Q: The target is an EthD domain-containing protein, with this sequence: MAKLVALYNVPADRNAFDAYYFEKHIPLAKSIPGLRRYEVSVGSVASAKGESPYALAAILSFDSLDALQQAMTTPEAAATTADLQNFAQAGVELLVFDTKEV

The starting nanobody has this sequence: QWQLVESGGGLVQAGGSLRLSCTASGFTFSKVYVAWYRQTAGNEREWVALINFLGLILYAKSVKGRFTISRDNAKNTVYLQMNSLKPEDTAVYYCATLTYDPERGEIYEYWGQGTPVTVSS

Predicted starting complex, target first:
């Protein structure tokens, strides 16, 4: 399984962020071809180094890194990435990696 | 009118380097993603690399470590630096972008004309 992880910075208005994310952004992101699983953090995103700069973590799972990379070239992924400008003005970090069970 | 123009292709010996450019007119790369593809005769286009407006960069396994994609927003240009070229890299290279029209719910693809690259052994 390969993962795309989005780490959203604490927004100026958390209620507005949550409203848009759950009502508008998640349905759009679910249209990305090959998406197998879509998980979001519940409650605080804790950090061992003091206060976390992140308000929400999202984990999108794909069958392989190749499948994830192909998905990222699609119009649906382009639209989802463009939509970040509508609610994630405080910033977001995108991380991409492959996984194996150990 | 949205246009993409590739340049920088040519003939190079194996082990050599080339830098391809993709210049956009009618839109800015800072609001979209840009991807490079390549195609050999009789085959489907193969994805090579992408960069999105947040700076996420992805490479195909066949080019990772040898190719570098970058963006110069002031010149509205995306580059593909191709190092340690192999005969297998011989292809026509295309840049492409996608735009999203939220009012119509429509996605549009834009492609350049392609720039040929030949790597001799």
């Amino acid at each position: 399984m390969a993962k795309l992880v989005a780490l959203y910075n604490v927004p100026a208005d958390r209620n507005a962020f949550d409203a848009y994310y759950f009502e508008k952004h998640i349905p759009l992101a679910k249209s990305i071809p090959g998406l197998r699983r879509y998980e979001v953090s519940v409650g605080s995103v804790a950090s061992a180094k003091g206060e976390s700069p992140y308000a929400l973590a999202a984990i999108l799972s794909f069958d392989s890194l190749d499948a994830l990379q192909q998905a990222m070239t699609t119009p649906e992924a382009a639209a989802t990435t463009a939509d970040l400008q509508n609610f994630a003005q405080a910033g977001v970090e995108l991380l991409v990696f492959d996984t194996k069970e150990v | 009118q949205w246009q993409l123009v590739e340049s920088g292709g040519g003939l190079v010996q194996a082990g050599g380097s080339l830098r391809l450019s993709c210049t956009a007119s009618g839109f800015t790369f800072s609001k979209v993603y840009v991807a490079w593809y390549r195609q050999t005769a009789g085959n489907e286009r193969e994805w090579v690399a992408l960069i999105n407006f947040l700076g996420l960069i992805l490479y195909a396994k066949s080019v990772k470590g040898r190719f570098t994609i970058s963006r110069d927003n002031a010149k509205n240009t995306v580059y593909l630096q191709m190092n340690s070229l192999k005969p297998e890299d011989t292809a026509v290279y295309y840049c492409a972008t996608l735009t999203y029209d939220p009012e119509r719910g429509e996605i549009y693809e834009y492609w350049g004309q392609g720039t040929p690259v030949t790597v001799s052994s």

A: The structures and binding effects described here may be plausible, but all are computed rather than measured.

Q: What does F53N, in the binder's CDR2, do?

A: It is predicted to leave binding about the same. F53 rests against the target's helical residues T81 and Q85, whereas asparagine forms a hydrogen bond to the T81 backbone. The binder's neighboring N52 also loses its contact with T81. The new polar bond may offset the lost packing. The starting design remains the parent, the best design so far and the basis of the next trial.

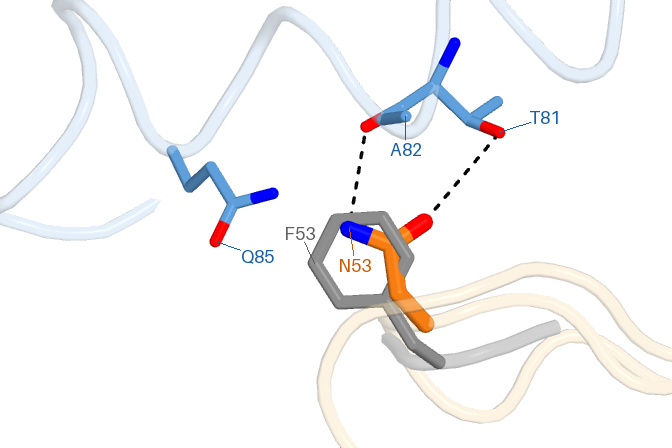
F53N, with the old side chain in gray, the new one in orange and the target's T81, A82 and Q85 in blue. The close-ups each come from a single predicted structure, whose polar contacts are dashed; only those that persist from model to model count as bonds in the text.

Q: What about I107A, in CDR3?

A: Affinity is expected to change little, and the mutation is not kept. Alanine still reaches the target's P75, as isoleucine does, so that contact apparently needs little bulk. Elsewhere, the binder's W47 and N52 lose touch with the target's T73 and T81, respectively.

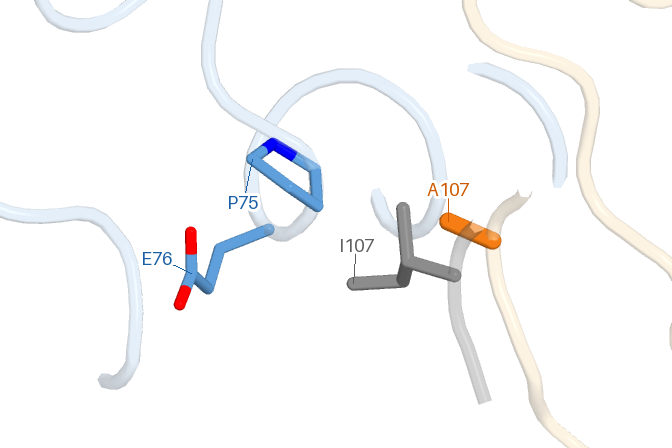
I107A beside the target's P75 and E76.

Q: How does L54W fare in CDR2?

A: It is predicted to weaken binding, so leucine stays. L54 fits against the target's strand residues V92 and L94, and with tryptophan the binder cannot be placed reliably. Both side chains are hydrophobic, which suggests that the large, rigid indole fits this patch poorly.

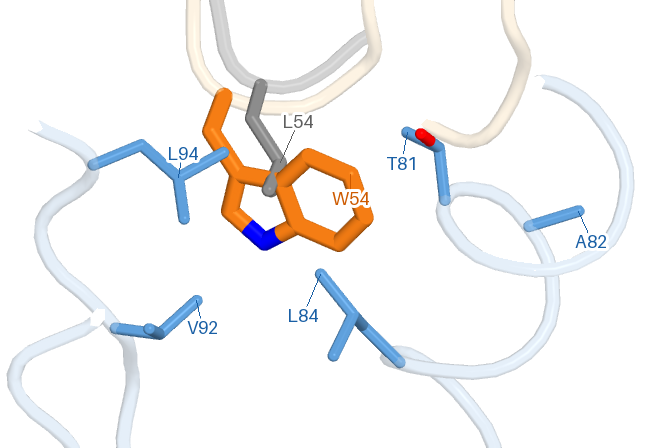
L54W near the target's L84, V92 and L94.

Q: What happens with L98A, in CDR3?

A: Predicted binding holds roughly steady, and the parent stands. Leucine lies against the target's P75 and A78, while alanine only grazes A78, and the binder's L50 loses its contact with the target's M72. The full length of leucine seems dispensable at position 98.

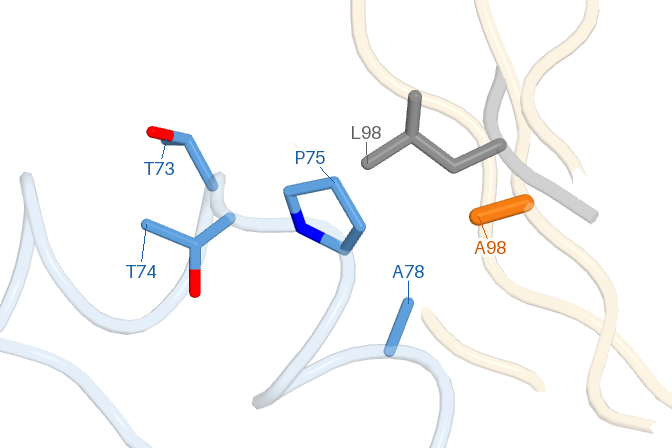
L98A next to the target's P75 and A78.

Q: And Y100F, in the same loop?

A: This variant is expected to be a weaker binder and is set aside. Y100 lies against the target's A79, while the phenylalanine version has no dependable bound structure. Only a hydroxyl is removed, and no hydrogen bond from it to the target appears in the parent, so the contacts do not explain the loss.

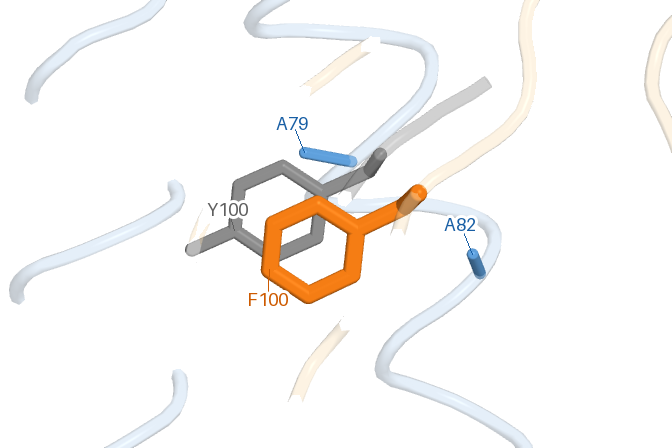
Y100F with the target's A79 and A82.

Q: What does Y33F/L58I/Y59F do, across CDR1 and CDR2?

A: It is expected to reduce affinity and is dropped. In the parent, Y33 meets the target's A78, L58 meets Q69 and M72, and Y59 just brushes Q69. The variant's position on the target is uncertain. Losing hydroxyls or moving a side chain's branch point may matter more than such conservative swaps suggest, but no single mutation can be blamed.

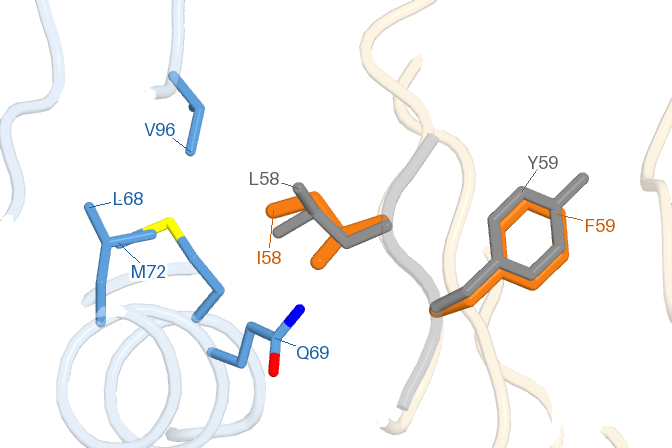
L58I and Y59F near the target's L68, Q69, M72 and V96.

Q: How does I107V compare with the parent?

A: It is predicted to strengthen binding and becomes the new parent. Isoleucine contacts only the target's P75, whereas valine sits against P75, A78 and A79. The binder's V32 also gains the target's A78 and T81, and Y100 gains A82, although L50, N52 and L98 loosen from the target's M72, T81 and P75, respectively. The shorter branched side chain may let the loops settle differently along this helix.

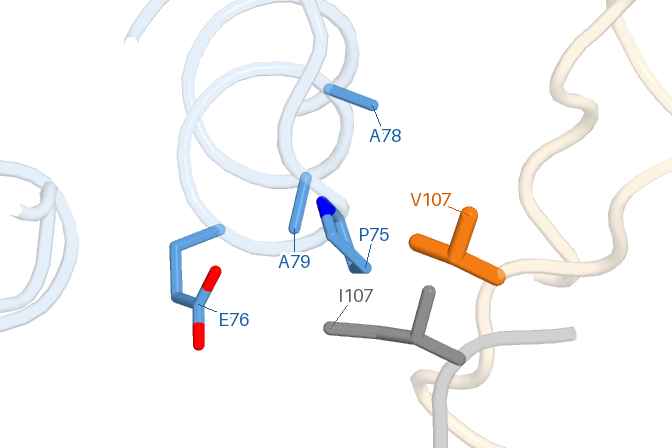
I107V alongside the target's P75, A78 and A79.

Q: With V107 in place, what does F53L/L58F/Y100I do?

A: A weaker binder is expected, so the parent is retained. F58 adds the target's L68 to the contacts leucine makes with Q69, M72 and V96. However, binder position 53 gives up Q85, position 100 gives up A79, and V32 loses T81. The losses along that helix may outweigh the gain, though the trial does not separate them.

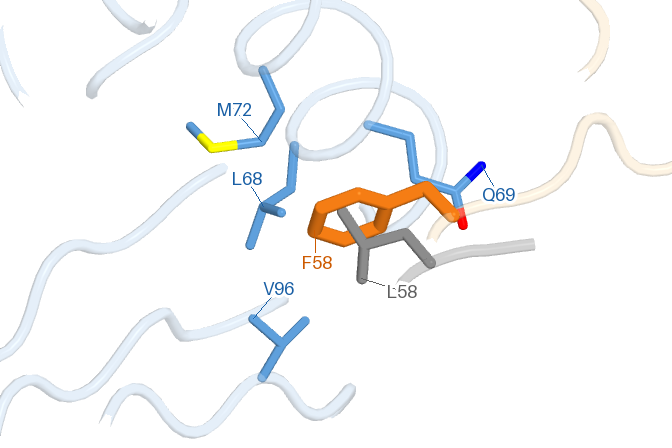
L58F among the target's L68, Q69, M72 and V96.

Q: What about N52S/L58W/V107W?

A: It is predicted to weaken binding greatly and is not kept. The parent's N52 only skims the target's T81 and L94, but L58 fits against Q69, M72 and V96, and V107 against P75, A78 and A79. No trustworthy complex emerges for the variant. Tryptophans at two occupied sites could crowd the interface.

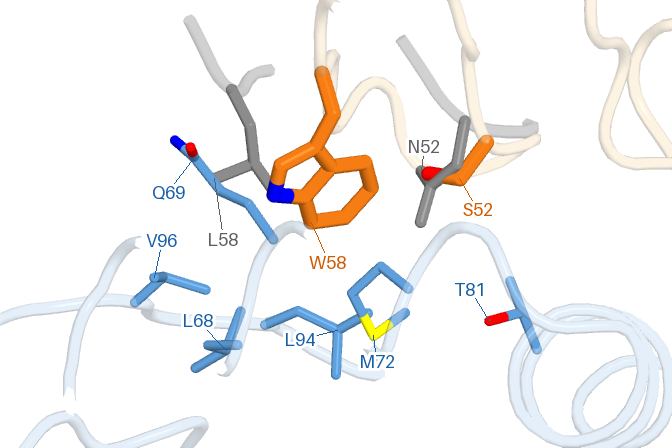
L58W and N52S with the target's Q69, M72, T81, L94 and V96.

Q: How does Y33D/L50F/F53I fare?

A: This combination is expected to enhance affinity, and all three mutations carry forward. Y33 in the parent leans on the target's T73 and hydrogen bonds to its backbone, while D33 only brushes A78 and T81. In CDR2, F50 turns leucine's marginal contacts with the target's M72 and T73 into real packing, and I53 keeps T81 but lets go of Q85. The binder's L54 gains the target's L84 and L98 gains T74, while V32 loses A78 and T81. Better nonpolar packing may account for the gain, but the credit cannot be divided.

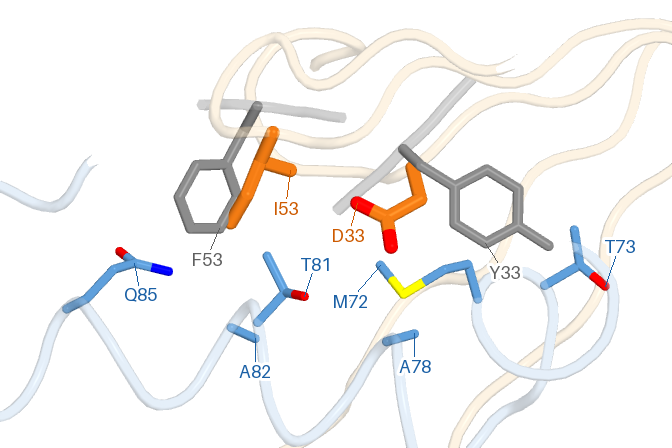
Y33D and F53I near the target's T73, A78, T81 and Q85.

Q: What does N52W/L54W/L58H do to this parent?

A: The variant is expected to be a much weaker binder and is discarded. The parent's N52 sits at the edge of contact with the target's M72, T81 and L94, while L54 rests on L84 and L94, and L58 on Q69, M72 and V96. The new contacts cannot be modelled with confidence. L54W is a plausible contributor, since it is also unfavorable alone.

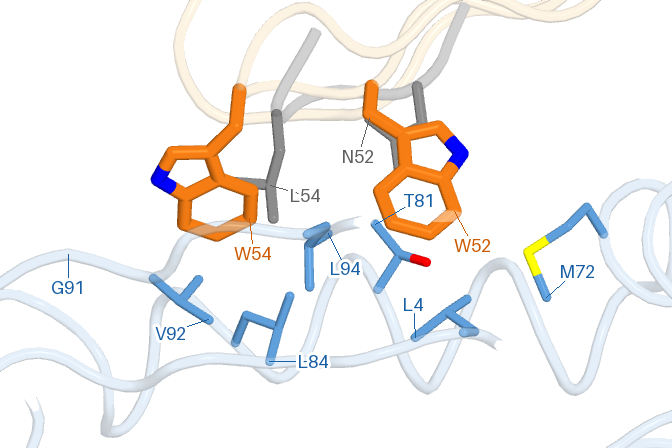
L54W and N52W beside the target's M72, T81, L84 and L94.

Q: And F50E/L98S/V107Y?

A: It is expected to reduce affinity sharply, leaving the parent in place. F50 covers the target's M72 and T73, L98 meets T74 and A78, and V107 meets P75. The variant has no reliable placement. Glutamate and serine would replace hydrophobic contacts with groups that are costly to bury, and tyrosine may be too bulky beside the proline.

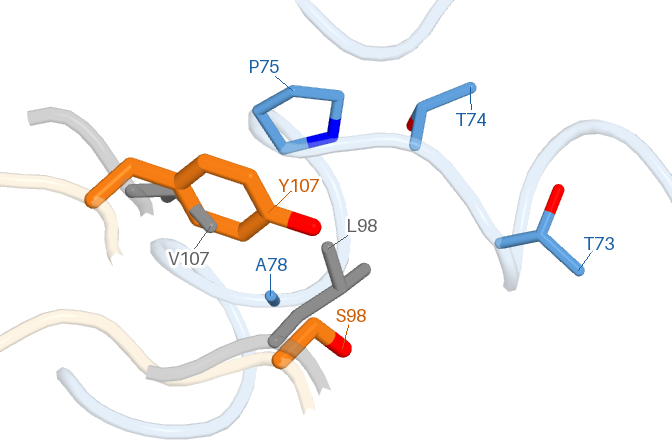
L98S and V107Y with the target's T74, P75 and A78.

Q: What does L58F do on its own?

A: It is predicted to make little difference to binding and is not adopted. The ring keeps the target's Q69, M72 and V96 and adds L68, and the binder's K61 gains a salt bridge to the target's D66. Meanwhile, the target's Q69 loses its packing with the binder's W47 and its hydrogen bond with the Y59 backbone. These changes seem to cancel.

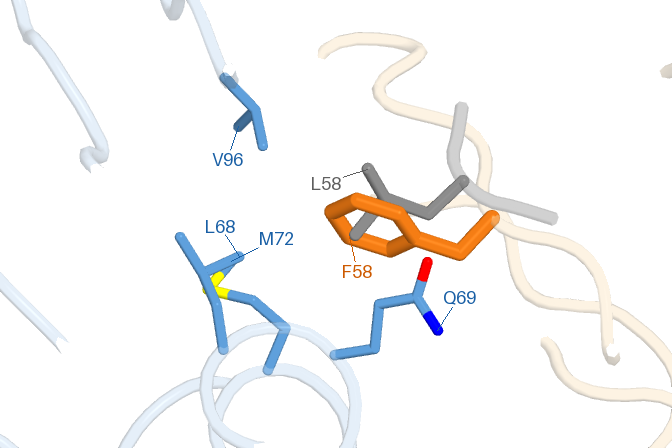
L58F next to the target's L68, Q69, M72 and V96.

Q: How about F50I/I53D/V107F?

A: These mutations are predicted to weaken binding by a wide margin, and none is kept. In the parent, F50 contacts the target's M72 and T73, I53 contacts T81, and V107 contacts P75. How the variant would sit is unclear. A charge at a packing position and a large ring at 107 are both possible causes.

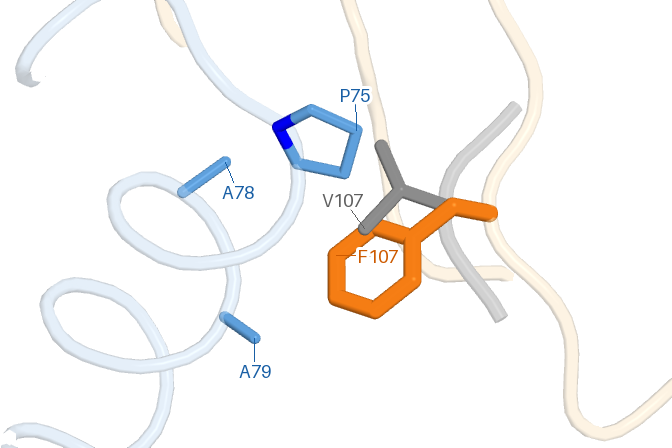
V107F near the target's P75, A78 and A79, with the variant laid onto the parent's pose.

Q: What comes of D33Y/N52L/L98I?

A: It is expected to be a weaker binder, so the parent stays. Y33 hydrogen bonds to the target's T81 and L52 presses on M72, where the old residues make only glancing contact, while position 98 trades T74 and A78 for T73. The whole binder shifts. Its W47 gains a hydrogen bond to the target's D66, F50 reaches Q69 and Y100 reaches A78, but L54 leaves L84, L58 leaves M72, and Y59 loses its backbone bond to Q69. The new contacts apparently do not repay the loss of those CDR2 anchors.

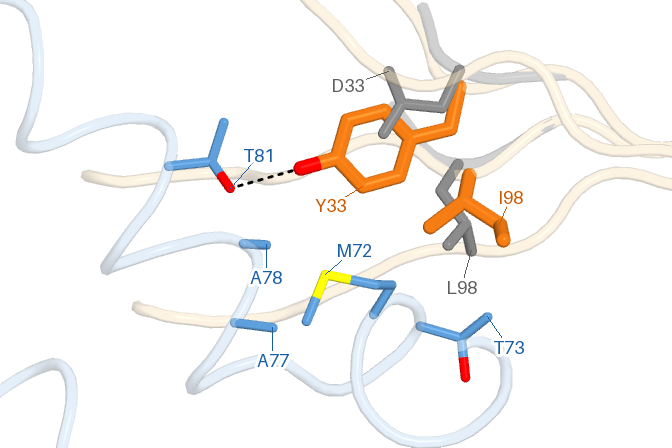
L98I and D33Y near the target's T73, A78 and T81, with the old binder laid onto the new pose.

Q: What does N52E/L54M/Y100R do?

A: It is expected to reduce affinity severely and is rejected. N52 makes little contact in the parent, but L54 lies on the target's L84 and L94, and Y100 on A79 and A82. The variant yields no convincing complex. Its new charges would face largely nonpolar surface, which may explain the result.

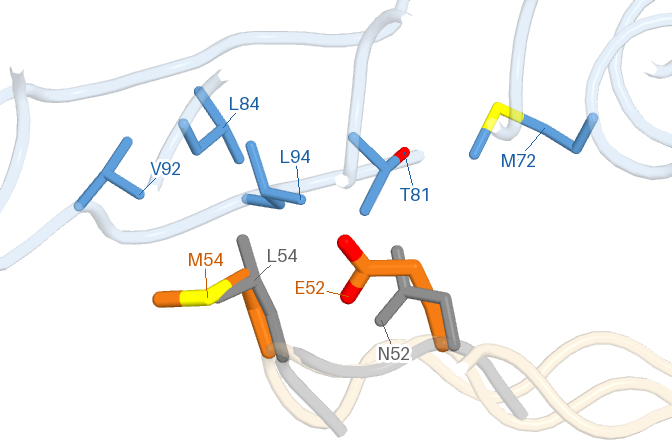
L54M and N52E with the target's M72, T81, L84 and L94.

Q: And D33S/L58D/L98D?

A: A far weaker binder is expected, and the parent is unchanged. D33 is only lightly engaged with the target's A78 and T81, whereas L58 covers Q69, M72 and V96, and L98 covers T74 and A78. The variant's binding geometry is unresolved. Replacing both leucines with aspartate probably removes packing and puts charges where they would shed water with little in return.

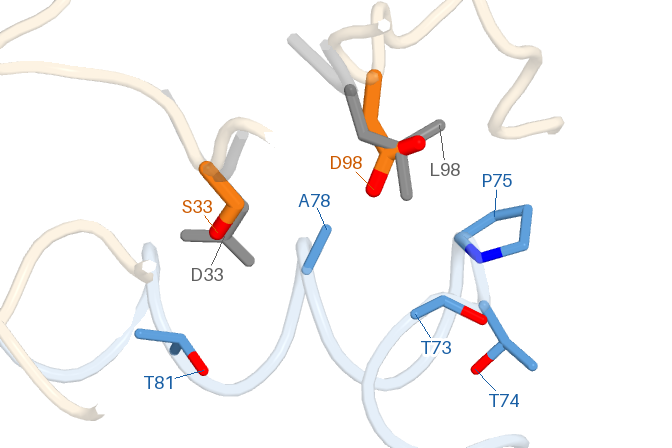
L98D and D33S near the target's T74, A78 and T81, with the variant laid onto the parent's pose.

Q: How does F50L/L58F/L98V fare?

A: It is predicted to strengthen binding and becomes the parent. L50 keeps the target's M72 but releases T73, F58 gains L68 in place of V96, and V98 keeps A78 while exchanging T74 for P75. In addition, the binder's K31 meets the target's Q85, D33 hydrogen bonds to T81, and I53 reaches A82. Since L58F alone is about neutral, the other mutations or the combination must matter. Positions 50 and 58 both touch M72, so a smaller residue at one may accommodate a ring at the other.

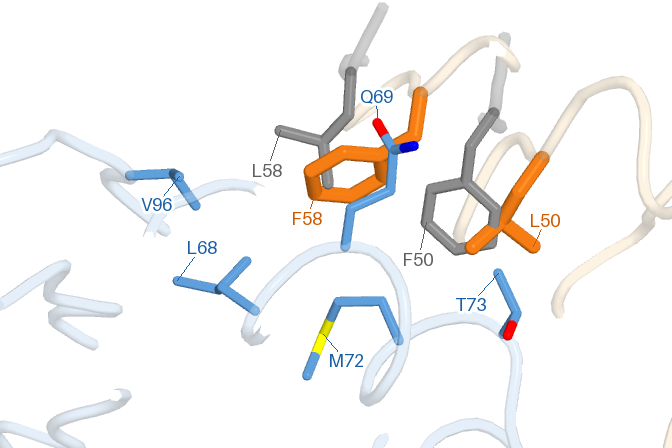
L58F and F50L around the target's L68, Q69, M72 and T73.

Q: What does V107I do in this setting?

A: It is expected to enhance affinity and is kept. Valine now only grazes the target's P75 and A79, while isoleucine sits against both and adds E76. This reverses the preference seen in the starting design, suggesting that the intervening mutations leave a gap that one more carbon can fill.

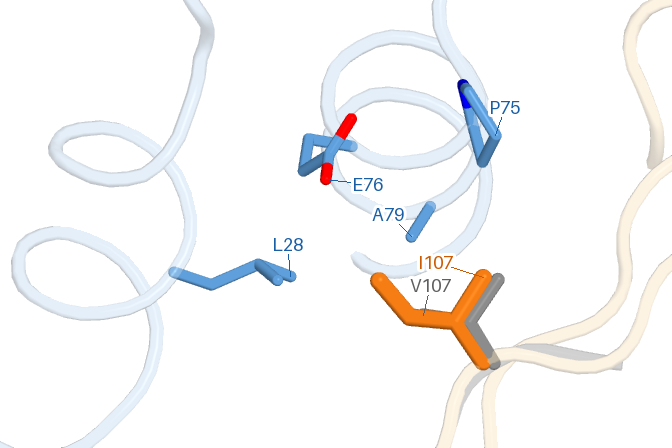
V107I beside the target's P75, E76 and A79.

Q: Which design ranks best overall?

A: That last variant, which differs from the start by Y33D/F53I/L58F/L98V. It is expected to be a much stronger binder than the start, and its interface is predicted with confidence. Its sequence is: QWQLVESGGGLVQAGGSLRLSCTASGFTFSKVDVAWYRQTAGNEREWVALINILGLIFYAKSVKGRFTISRDNAKNTVYLQMNSLKPEDTAVYYCATVTYDPERGEIYEYWGQGTPVTVSS

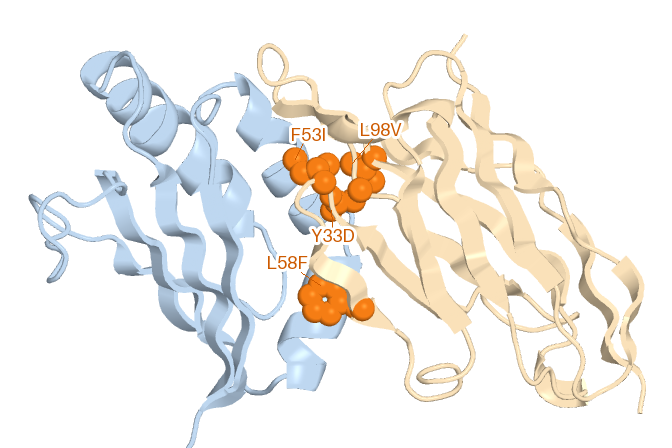
The whole final complex, with the target in pale blue, the binder in pale orange and side chains that differ from the start as orange spheres.

Q: What does this target want from a binder?

A: The predictions favor closely fitted, mostly hydrophobic contacts. In CDR2, leucines at 54 and 56 cover the target's L84, V92, L94 and V96, with I53 against T81 and L84. The binder's L50, F58 and framework W47 share the target's L68, Q69, M72 and T73. In CDR3, V98 and I107 fit the target helix from P75 to A79, and the choice between valine and isoleucine at 107 depends on the rest of the binder. Position 100 favors tyrosine, which meets the target's L28, A79 and D83. Hydrogen bonds from the binder's D33 to T81 and from its Y59 backbone to Q69 complement the packing.

The predictions disfavor tryptophan at 54 and phenylalanine at 100. They also disfavor combinations that put aromatic rings at 107 or charges at packing positions 50, 53, 58, 98 and 100, although those effects are not isolated.